The target is a zinc/iron-chelating domain-containing protein from Planctomycetota.

Target sequence: MKYDELEKLAEEKESENWDFRKFLKFHDELSEDELDKLVSKIASKYESEIECTSCGRCCKKLKPTLEQQDQQRLADRLEMTVVQLREQHLEYDESDDEPRWQMRDVPCPFQEDNKCTVYKDRPQDCRGYPYLHEPGFNGRTMGMIERTFTCPIVFNVMEELKEEVALDDDIEYDCW

Starting minibinder sequence: DRQERLIDRIQRLIDRIEEEKPRSKRIRRALRKIKRYFDDVRDNLGRLSRRRGERQLESIERMLRRLERRNRREQ

Modelled complex:
């Protein structure tokens, strides 16, 4: 799937996904744990069908954050110091409440033919993204809608999740 | 600013419903859920386009007006 096709499809589904987010906040059909398990199951399905090493979309669009351990690991992999890594590849982002180091360049300089050249040593943020297996999915749905524009796994998970929970498209539906 | 006006109206609706002291557990629970949703949207307005933020606030206002009508019928 081309990047432009995903973004267009995500735009077409955005209003429906916001209705679904509202449904999840107000309906009690699934417990938090049941939702998390369902999301993880669906995510595993699409992770087996969509190869991230051939996708490369997040590497082209996003600036992952790097904790100190990420910086040391990546610096060692690249045979440089953490100071050199920061000078050559990172920036310190102070734009929100929690300042942190992140990759400076978009697209990421460590990709070749949509494959990460430092895959085993990638930052934890790259390893965890798009965060479909952690508990608390219902608290992350705003971010998940955003990620449907970049990650085809998230897009498909959201589409299948809506089918599994039999979403009514009526956001005005009174469930009280 | 339209977002600010929506936020003000929503807050006034919440205050008005609370002043009516709803006796129904169902209505009180719904109000708590709507208030949490309102807080979530407000805290994240910077991550939303202006149009999307307004749509979410308008949805909250509609839910509150419906809840207020239901509460008045049940009081």
């Amino acid at each position: 799937m081309k990047y432009d096709e995903l973004e267009k499809l995500a735009e077409e589904k955005e209003s429906e996904n916001w209705d679904f987010r509202k449904f999840l906040k107000f309906h009690d059909e699934l417990s938090e744990d049941e939702l998390d398990k369902l999301v993880s199951k669906i995510a595993s399905k699409y992770e087996s069908e969509i190869e991230c090493t051939s996708c490369g979309r997040c590497c082209k669009k996003l600036k992952p954050t790097l904790e100190q351990q990420d910086q040391q690991r990546l610096a060692d992999r690249l045979e440089m110091t953490v100071v050199q890594l920061r000078e050559q590849h990172l920036e310190y982002d102070e734009s929100d409440d929690e300042p942190r180091w992140q990759m400076r360049d978009v697209p990421c300089p460590f990709q070749e033919d949509n494959k990460c050249t430092v895959y085993k040593d990638r930052p934890q943020d790259c390893r965890g993204y798009p965060y479909l297996h952690e508990p608390g999915f219902n608290g992350r749905t705003m971010g998940m809608i955003e990620r449907t524009f970049t990650c085809p796994i998230v897009f498909n998970v959201m589409e299948e999740l809506k089918e599994e929970v039999a979403l009514d498209d009526d956001i005005e539906y009174d469930c009280w | 600013d339209r977002q600010e006006r929506l936020i003000d109206r929503i807050q006034r609706l919440i205050d008005r419903i609370e002043e009516e002291k709803p006796r129904s557990k169902r209505i009180r629970r719904a109000l708590r859920k709507i208030k949490r949703y309102f807080d979530d949207v407000r805290d994240n307005l910077g991550r939303l386009s202006r149009r999307r933020g307004e749509r979410q606030l308008e949805s909250i206002e509609r839910m509150l007006r419906r809840l207020e009508r239901r509460n008045r019928r049940e009081q």

All the structures and binding effects that follow come from computation, not measurement.

Should we expect the binder substitutions Val41→Ile, Arg55→Tyr and Arg66→Lys, made together, to boost binding? Yes, a large boost is predicted. In helix 2, Val41 has no steady contact, while Ile41 grazes the target's Trp18 and Arg21. In helix 3, position 55 shifts its light touch from target Ser15 to Asp19. Arg66 only brushes target Glu172, Tyr173 and Asp174, whereas Lys66 forms a salt bridge with Asp174. Binder Leu67 also settles against target Trp176. We cannot credit any one substitution, and all three pass into the parent, the best design so far, on which the next step builds.

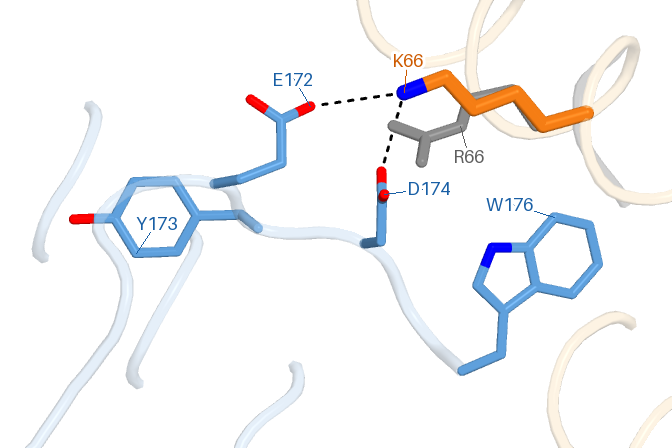
Arg66→Lys beside target Glu172, Tyr173, Asp174 and Trp176, with the old side chain gray, the new one orange and target residues blue. These views use one predicted model apiece and draw its polar contacts as dashes; the text follows the consensus of the predictions, so the two can differ.

Would Gln56→Val, in helix 3, count as affinity-maturing? No, predicted affinity stays about flat. Both side chains rest against target Trp18. Binder Arg52 gains packing with target Ser15, and binder Tyr55 a hydrogen bond to target Asp19, but these bring no clear benefit. The parent keeps Gln56.

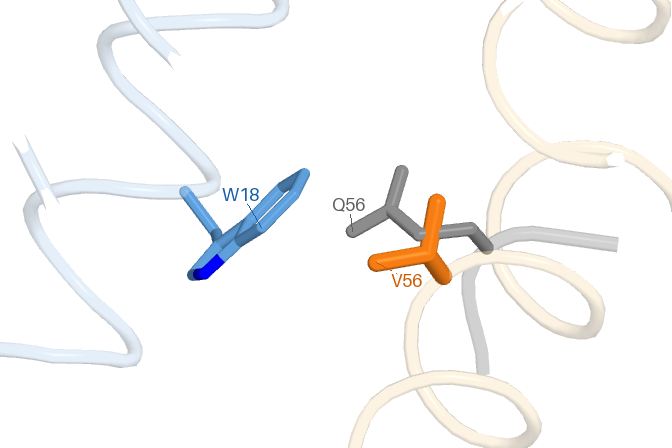
Gln56→Val beside target Trp18.

Is Leu48→Ile expected to enhance affinity or reduce it? Neither, by prediction. In the loop between helices 2 and 3, either isomer offers target Trp18 a similar hydrophobic surface. Elsewhere, binder Arg26 gains contact with target Trp176, while binder Arg47 loses its packing against target Met142. Leucine stays.

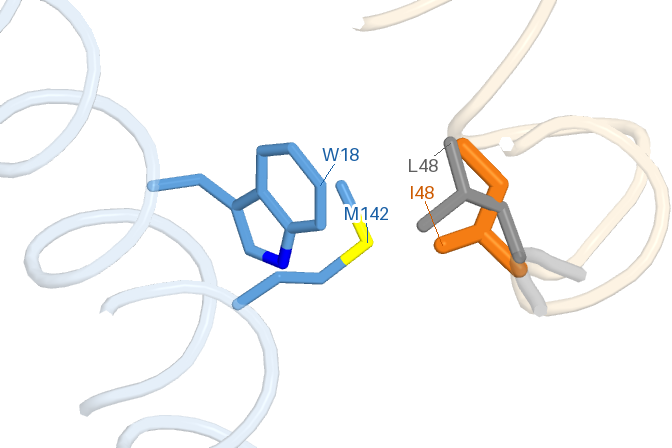
Leu48→Ile with target Trp18 and Met142.

If the parent acquires Ser59→Tyr, which way does binding move? Sharply downward, the model says. From helix 3, Ser59 hydrogen-bonds to target Lys22. Tyrosine merely leans on that lysine, and binder Ile34 loses contact with target Phe26. Perhaps the ring is too bulky here and disturbs the wider fit. The parent retains serine.

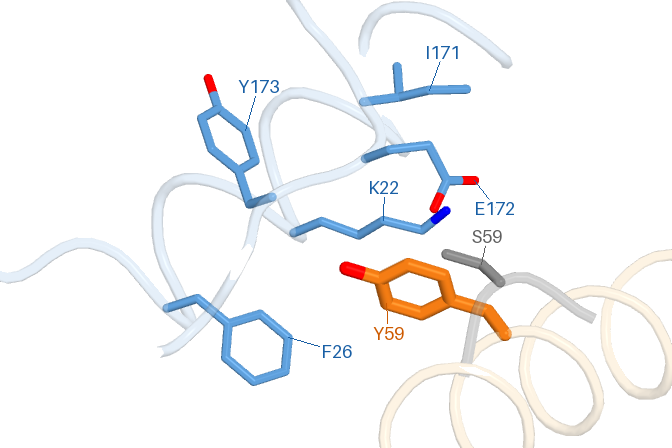
Ser59→Tyr among target Lys22, Phe26, Ile171, Glu172 and Tyr173.

Should we expect a boost from Asp40→Glu? No, expect little change. Asp40, in helix 2, forms a salt bridge with target Arg21, and the longer glutamate reaches both Arg21 and Lys25. The added pairing may only repay the cost of shedding water and ordering flexible side chains. Asp40 remains.

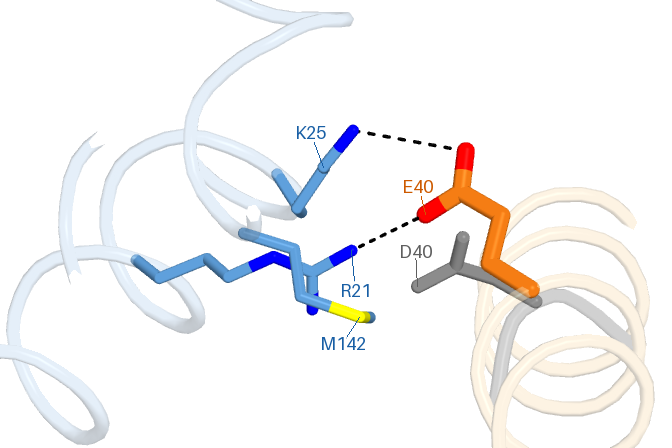
Asp40→Glu with target Arg21, Lys25 and Met142.

Would Met63→Trp be an affinity-maturing substitution? No, it severely erodes predicted affinity. Met63 extends from helix 3 to lie against target Lys22 and Phe26. With tryptophan, the binder cannot be placed reliably, so we have no new contacts to read. A rigid double ring plausibly fails to fit where a flexible chain does. Methionine is kept.

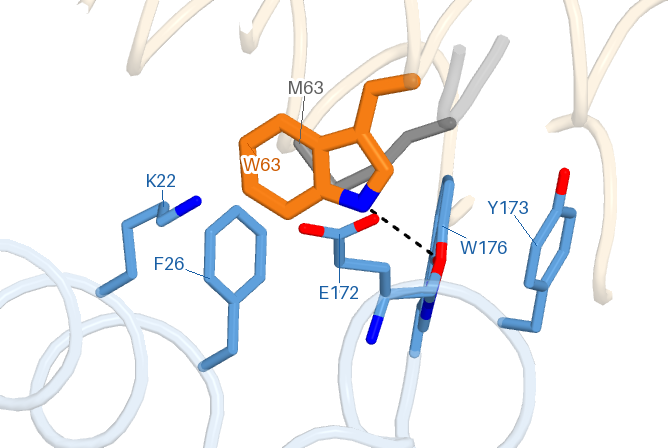
Met63→Trp among target Lys22, Phe26, Glu172, Tyr173 and Trp176.

Is Arg52→Ile likely to be enhancing or reducing? It is expected to enhance affinity. Arg52, in helix 3, lies against target Trp18, while isoleucine meets both Trp18 and Glu14. Its binder neighbours engage too: Arg51 gains a salt bridge to target Glu14 and a hydrogen bond to target Ser15, and Tyr55 hydrogen-bonds to target Asp19. A compact hydrophobic side chain may let this stretch of helix seat better. Ile52 joins the parent.

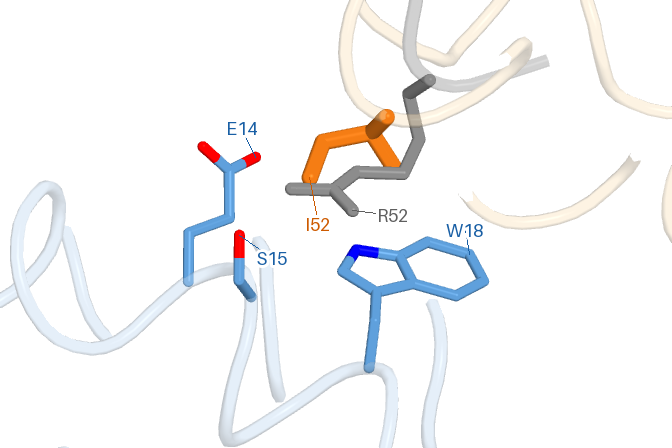
Arg52→Ile with target Glu14, Ser15 and Trp18.

Suppose the parent takes on Arg70→Lys: where does binding go? Probably nowhere, as the prediction is about level. Arg70, in helix 3, rests on target Trp176, whereas lysine only skims Trp176 and Tyr173. That packing seems to contribute little, at least while the positive charge is preserved. Arginine stays.

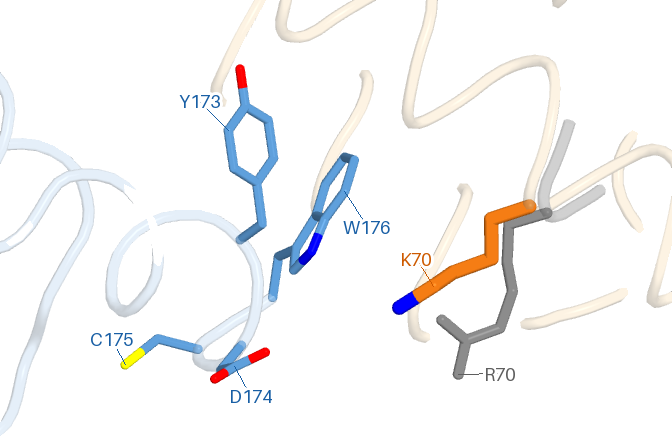
Arg70→Lys near target Tyr173, Asp174, Cys175 and Trp176.

Should Glu74→Met strengthen binding? No, expect much the same affinity. Near the end of helix 3, neither side chain makes lasting contact with the target, so methionine apparently has nothing to bury itself against. Binder Ile34 picks up target Cys175 without evident benefit, and the parent is unchanged.

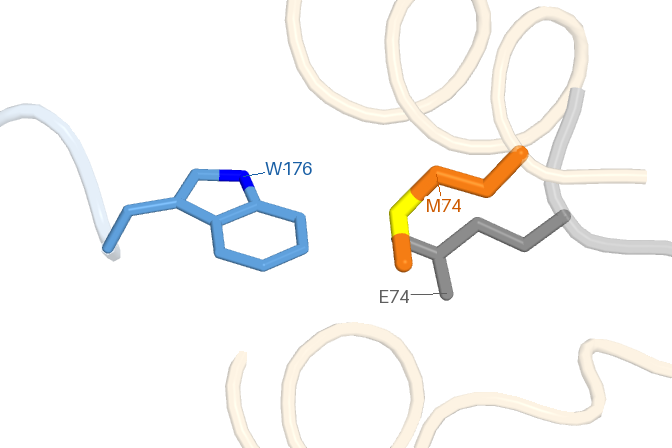
Glu74→Met shown with target Trp176.

Would Gln56→Val mature affinity in the present parent? Yes, computed affinity improves. As before, glutamine and valine both lie against target Trp18, so the contacts do not explain the gain. Yet the parent differs from that of the second step only by Arg52→Ile. Perhaps valine's nonpolar surface pays off once Ile52 sits a helical turn away, on the same tryptophan. Val56 is carried forward.

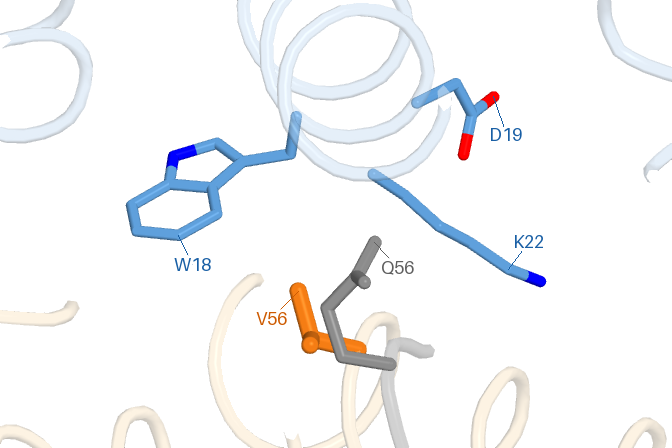
Gln56→Val with target Trp18, Asp19 and Lys22.

Is Met63→Ala expected to raise affinity or lower it? It is expected to lower it greatly. Met63 now touches target Lys22, Phe26 and Cys175. Alanine gives these up and only grazes target Trp176, from which binder Leu67 also comes away. With both tryptophan and alanine faring badly, this site appears to need reach without excess bulk. Met63 stays.

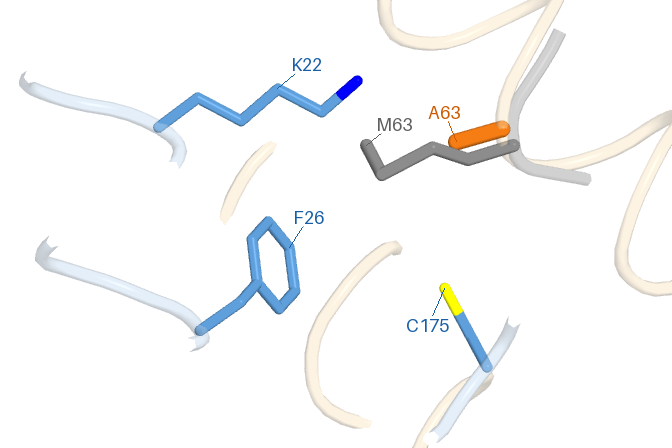
Met63→Ala with target Lys22, Phe26 and Cys175.

Were the parent to acquire Ser59→Asp, which way would binding move? In the model, it holds about steady. The hydrogen bond to target Lys22 gives way to a salt bridge and packing with that lysine, but the new negative charge lies close to target Asp19. Binder Tyr37 also loses its packing with target Lys25, as does binder Lys66 with target Trp176. Gains and losses may cancel, and serine remains.

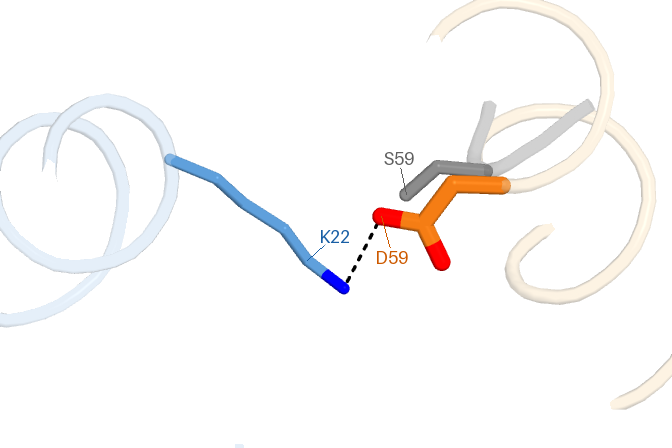
Ser59→Asp beside target Lys22.

Should we expect Tyr55→Asn, Ser59→Tyr and Met63→Arg together to boost binding? No, expect a steep decline. Along the parent's helix 3, Tyr55 meets target Ser15 and Asp19, Ser59 bonds to target Lys22, and Met63 nestles against target Lys22, Phe26 and Cys175. The variant has no dependable bound arrangement, so its contacts are unknown. Tyr59 is harmful alone in an earlier step, and a charge probably suits methionine's site poorly, but we cannot divide the blame. None is adopted.

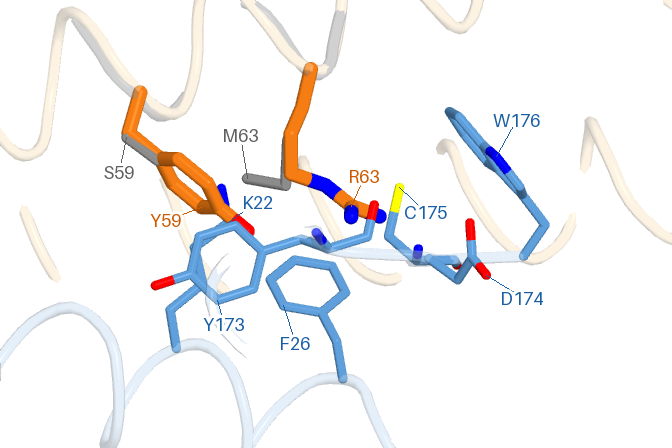
Met63→Arg and Ser59→Tyr, laid onto the parent's pose, near target Lys22, Phe26, Cys175 and Trp176.

Would the combination of Ile34→Phe, Ser59→Tyr and Arg70→Tyr be affinity-maturing? No, modelled affinity erodes badly. In helix 2, Phe34 keeps isoleucine's contact with target Phe26 and adds Trp176, on which Tyr70 rests just as arginine does. Tyr59 again trades the hydrogen bond to target Lys22 for packing. Meanwhile, binder Tyr37 loses target Lys25, and binder Met63 loses target Lys22 and Phe26. The new rings may crowd the interface, though Tyr59 could account for the decline by itself. The parent stands.

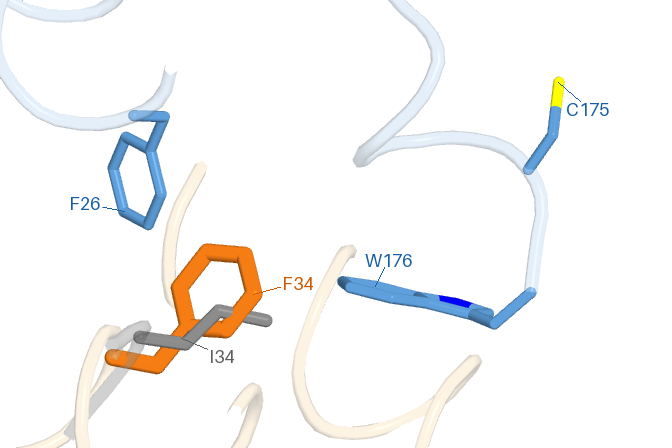
Ile34→Phe with target Phe26, Cys175 and Trp176.

Is Arg26→Glu, in the binder's helix 2, expected to be enhancing or reducing? Neither, according to the prediction. Arginine lies against target Trp176, while glutamate finds no steady partner. Since the charge reverses and the contact vanishes with little effect, this position seems peripheral. Arg26 is retained.

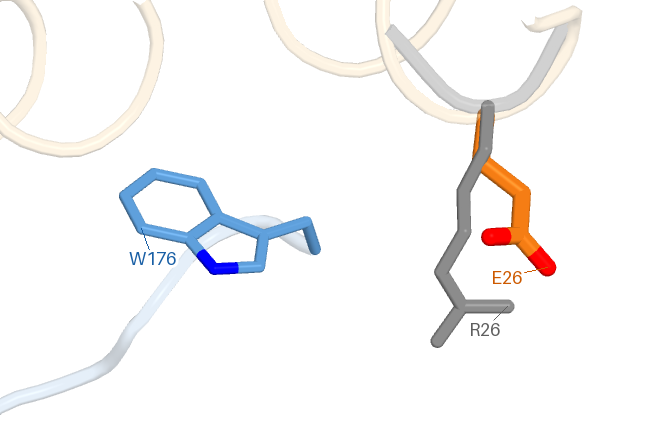
Binder Arg26→Glu shown with target Trp176.

The best design overall carries Val41→Ile, Arg52→Ile, Arg55→Tyr, Gln56→Val and Arg66→Lys. Its interface is modelled with confidence, and it is predicted to bind far better than the starting design.

Final sequence: DRQERLIDRIQRLIDRIEEEKPRSKRIRRALRKIKRYFDDIRDNLGRLSRRIGEYVLESIERMLRKLERRNRREQ

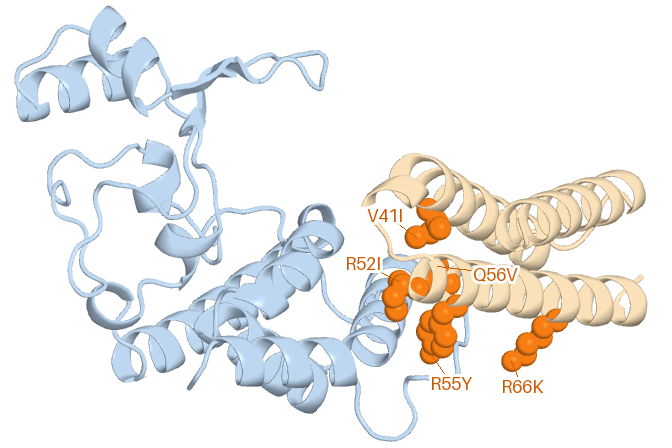
The final complex, with the target pale blue, the binder pale orange and side chains that differ from the start as orange spheres.

So what does this target want from a binder? The predictions favor aliphatic side chains around target Trp18, supplied by Ile41, Leu48, Ile52 and Val56. They also favor a slender, flexible hydrophobic residue at binder position 63, where methionine joins Lys33, Ile34 and Tyr37 around target Phe26. At position 59 they prefer a small polar partner for target Lys22, with serine and aspartate about equal.

Polar contacts complete the modelled interface: binder Asp40 pairs with target Arg21, binder Arg47 with target Glu146, binder Arg51 with target Glu14 and Ser15, and binder Tyr55 with target Asp19. Target Trp176 is flanked by the binder's Arg26, Ala30, Lys66, Leu67 and Arg70, though positions 26 and 70 tolerate the substitutions tried.

The predictions argue against a bulky ring at 59, and against either greatly enlarging or truncating Met63. They also suggest that an extra salt bridge need not help, and that a substitution which is neutral in one parent can be worth revisiting once its neighbour changes.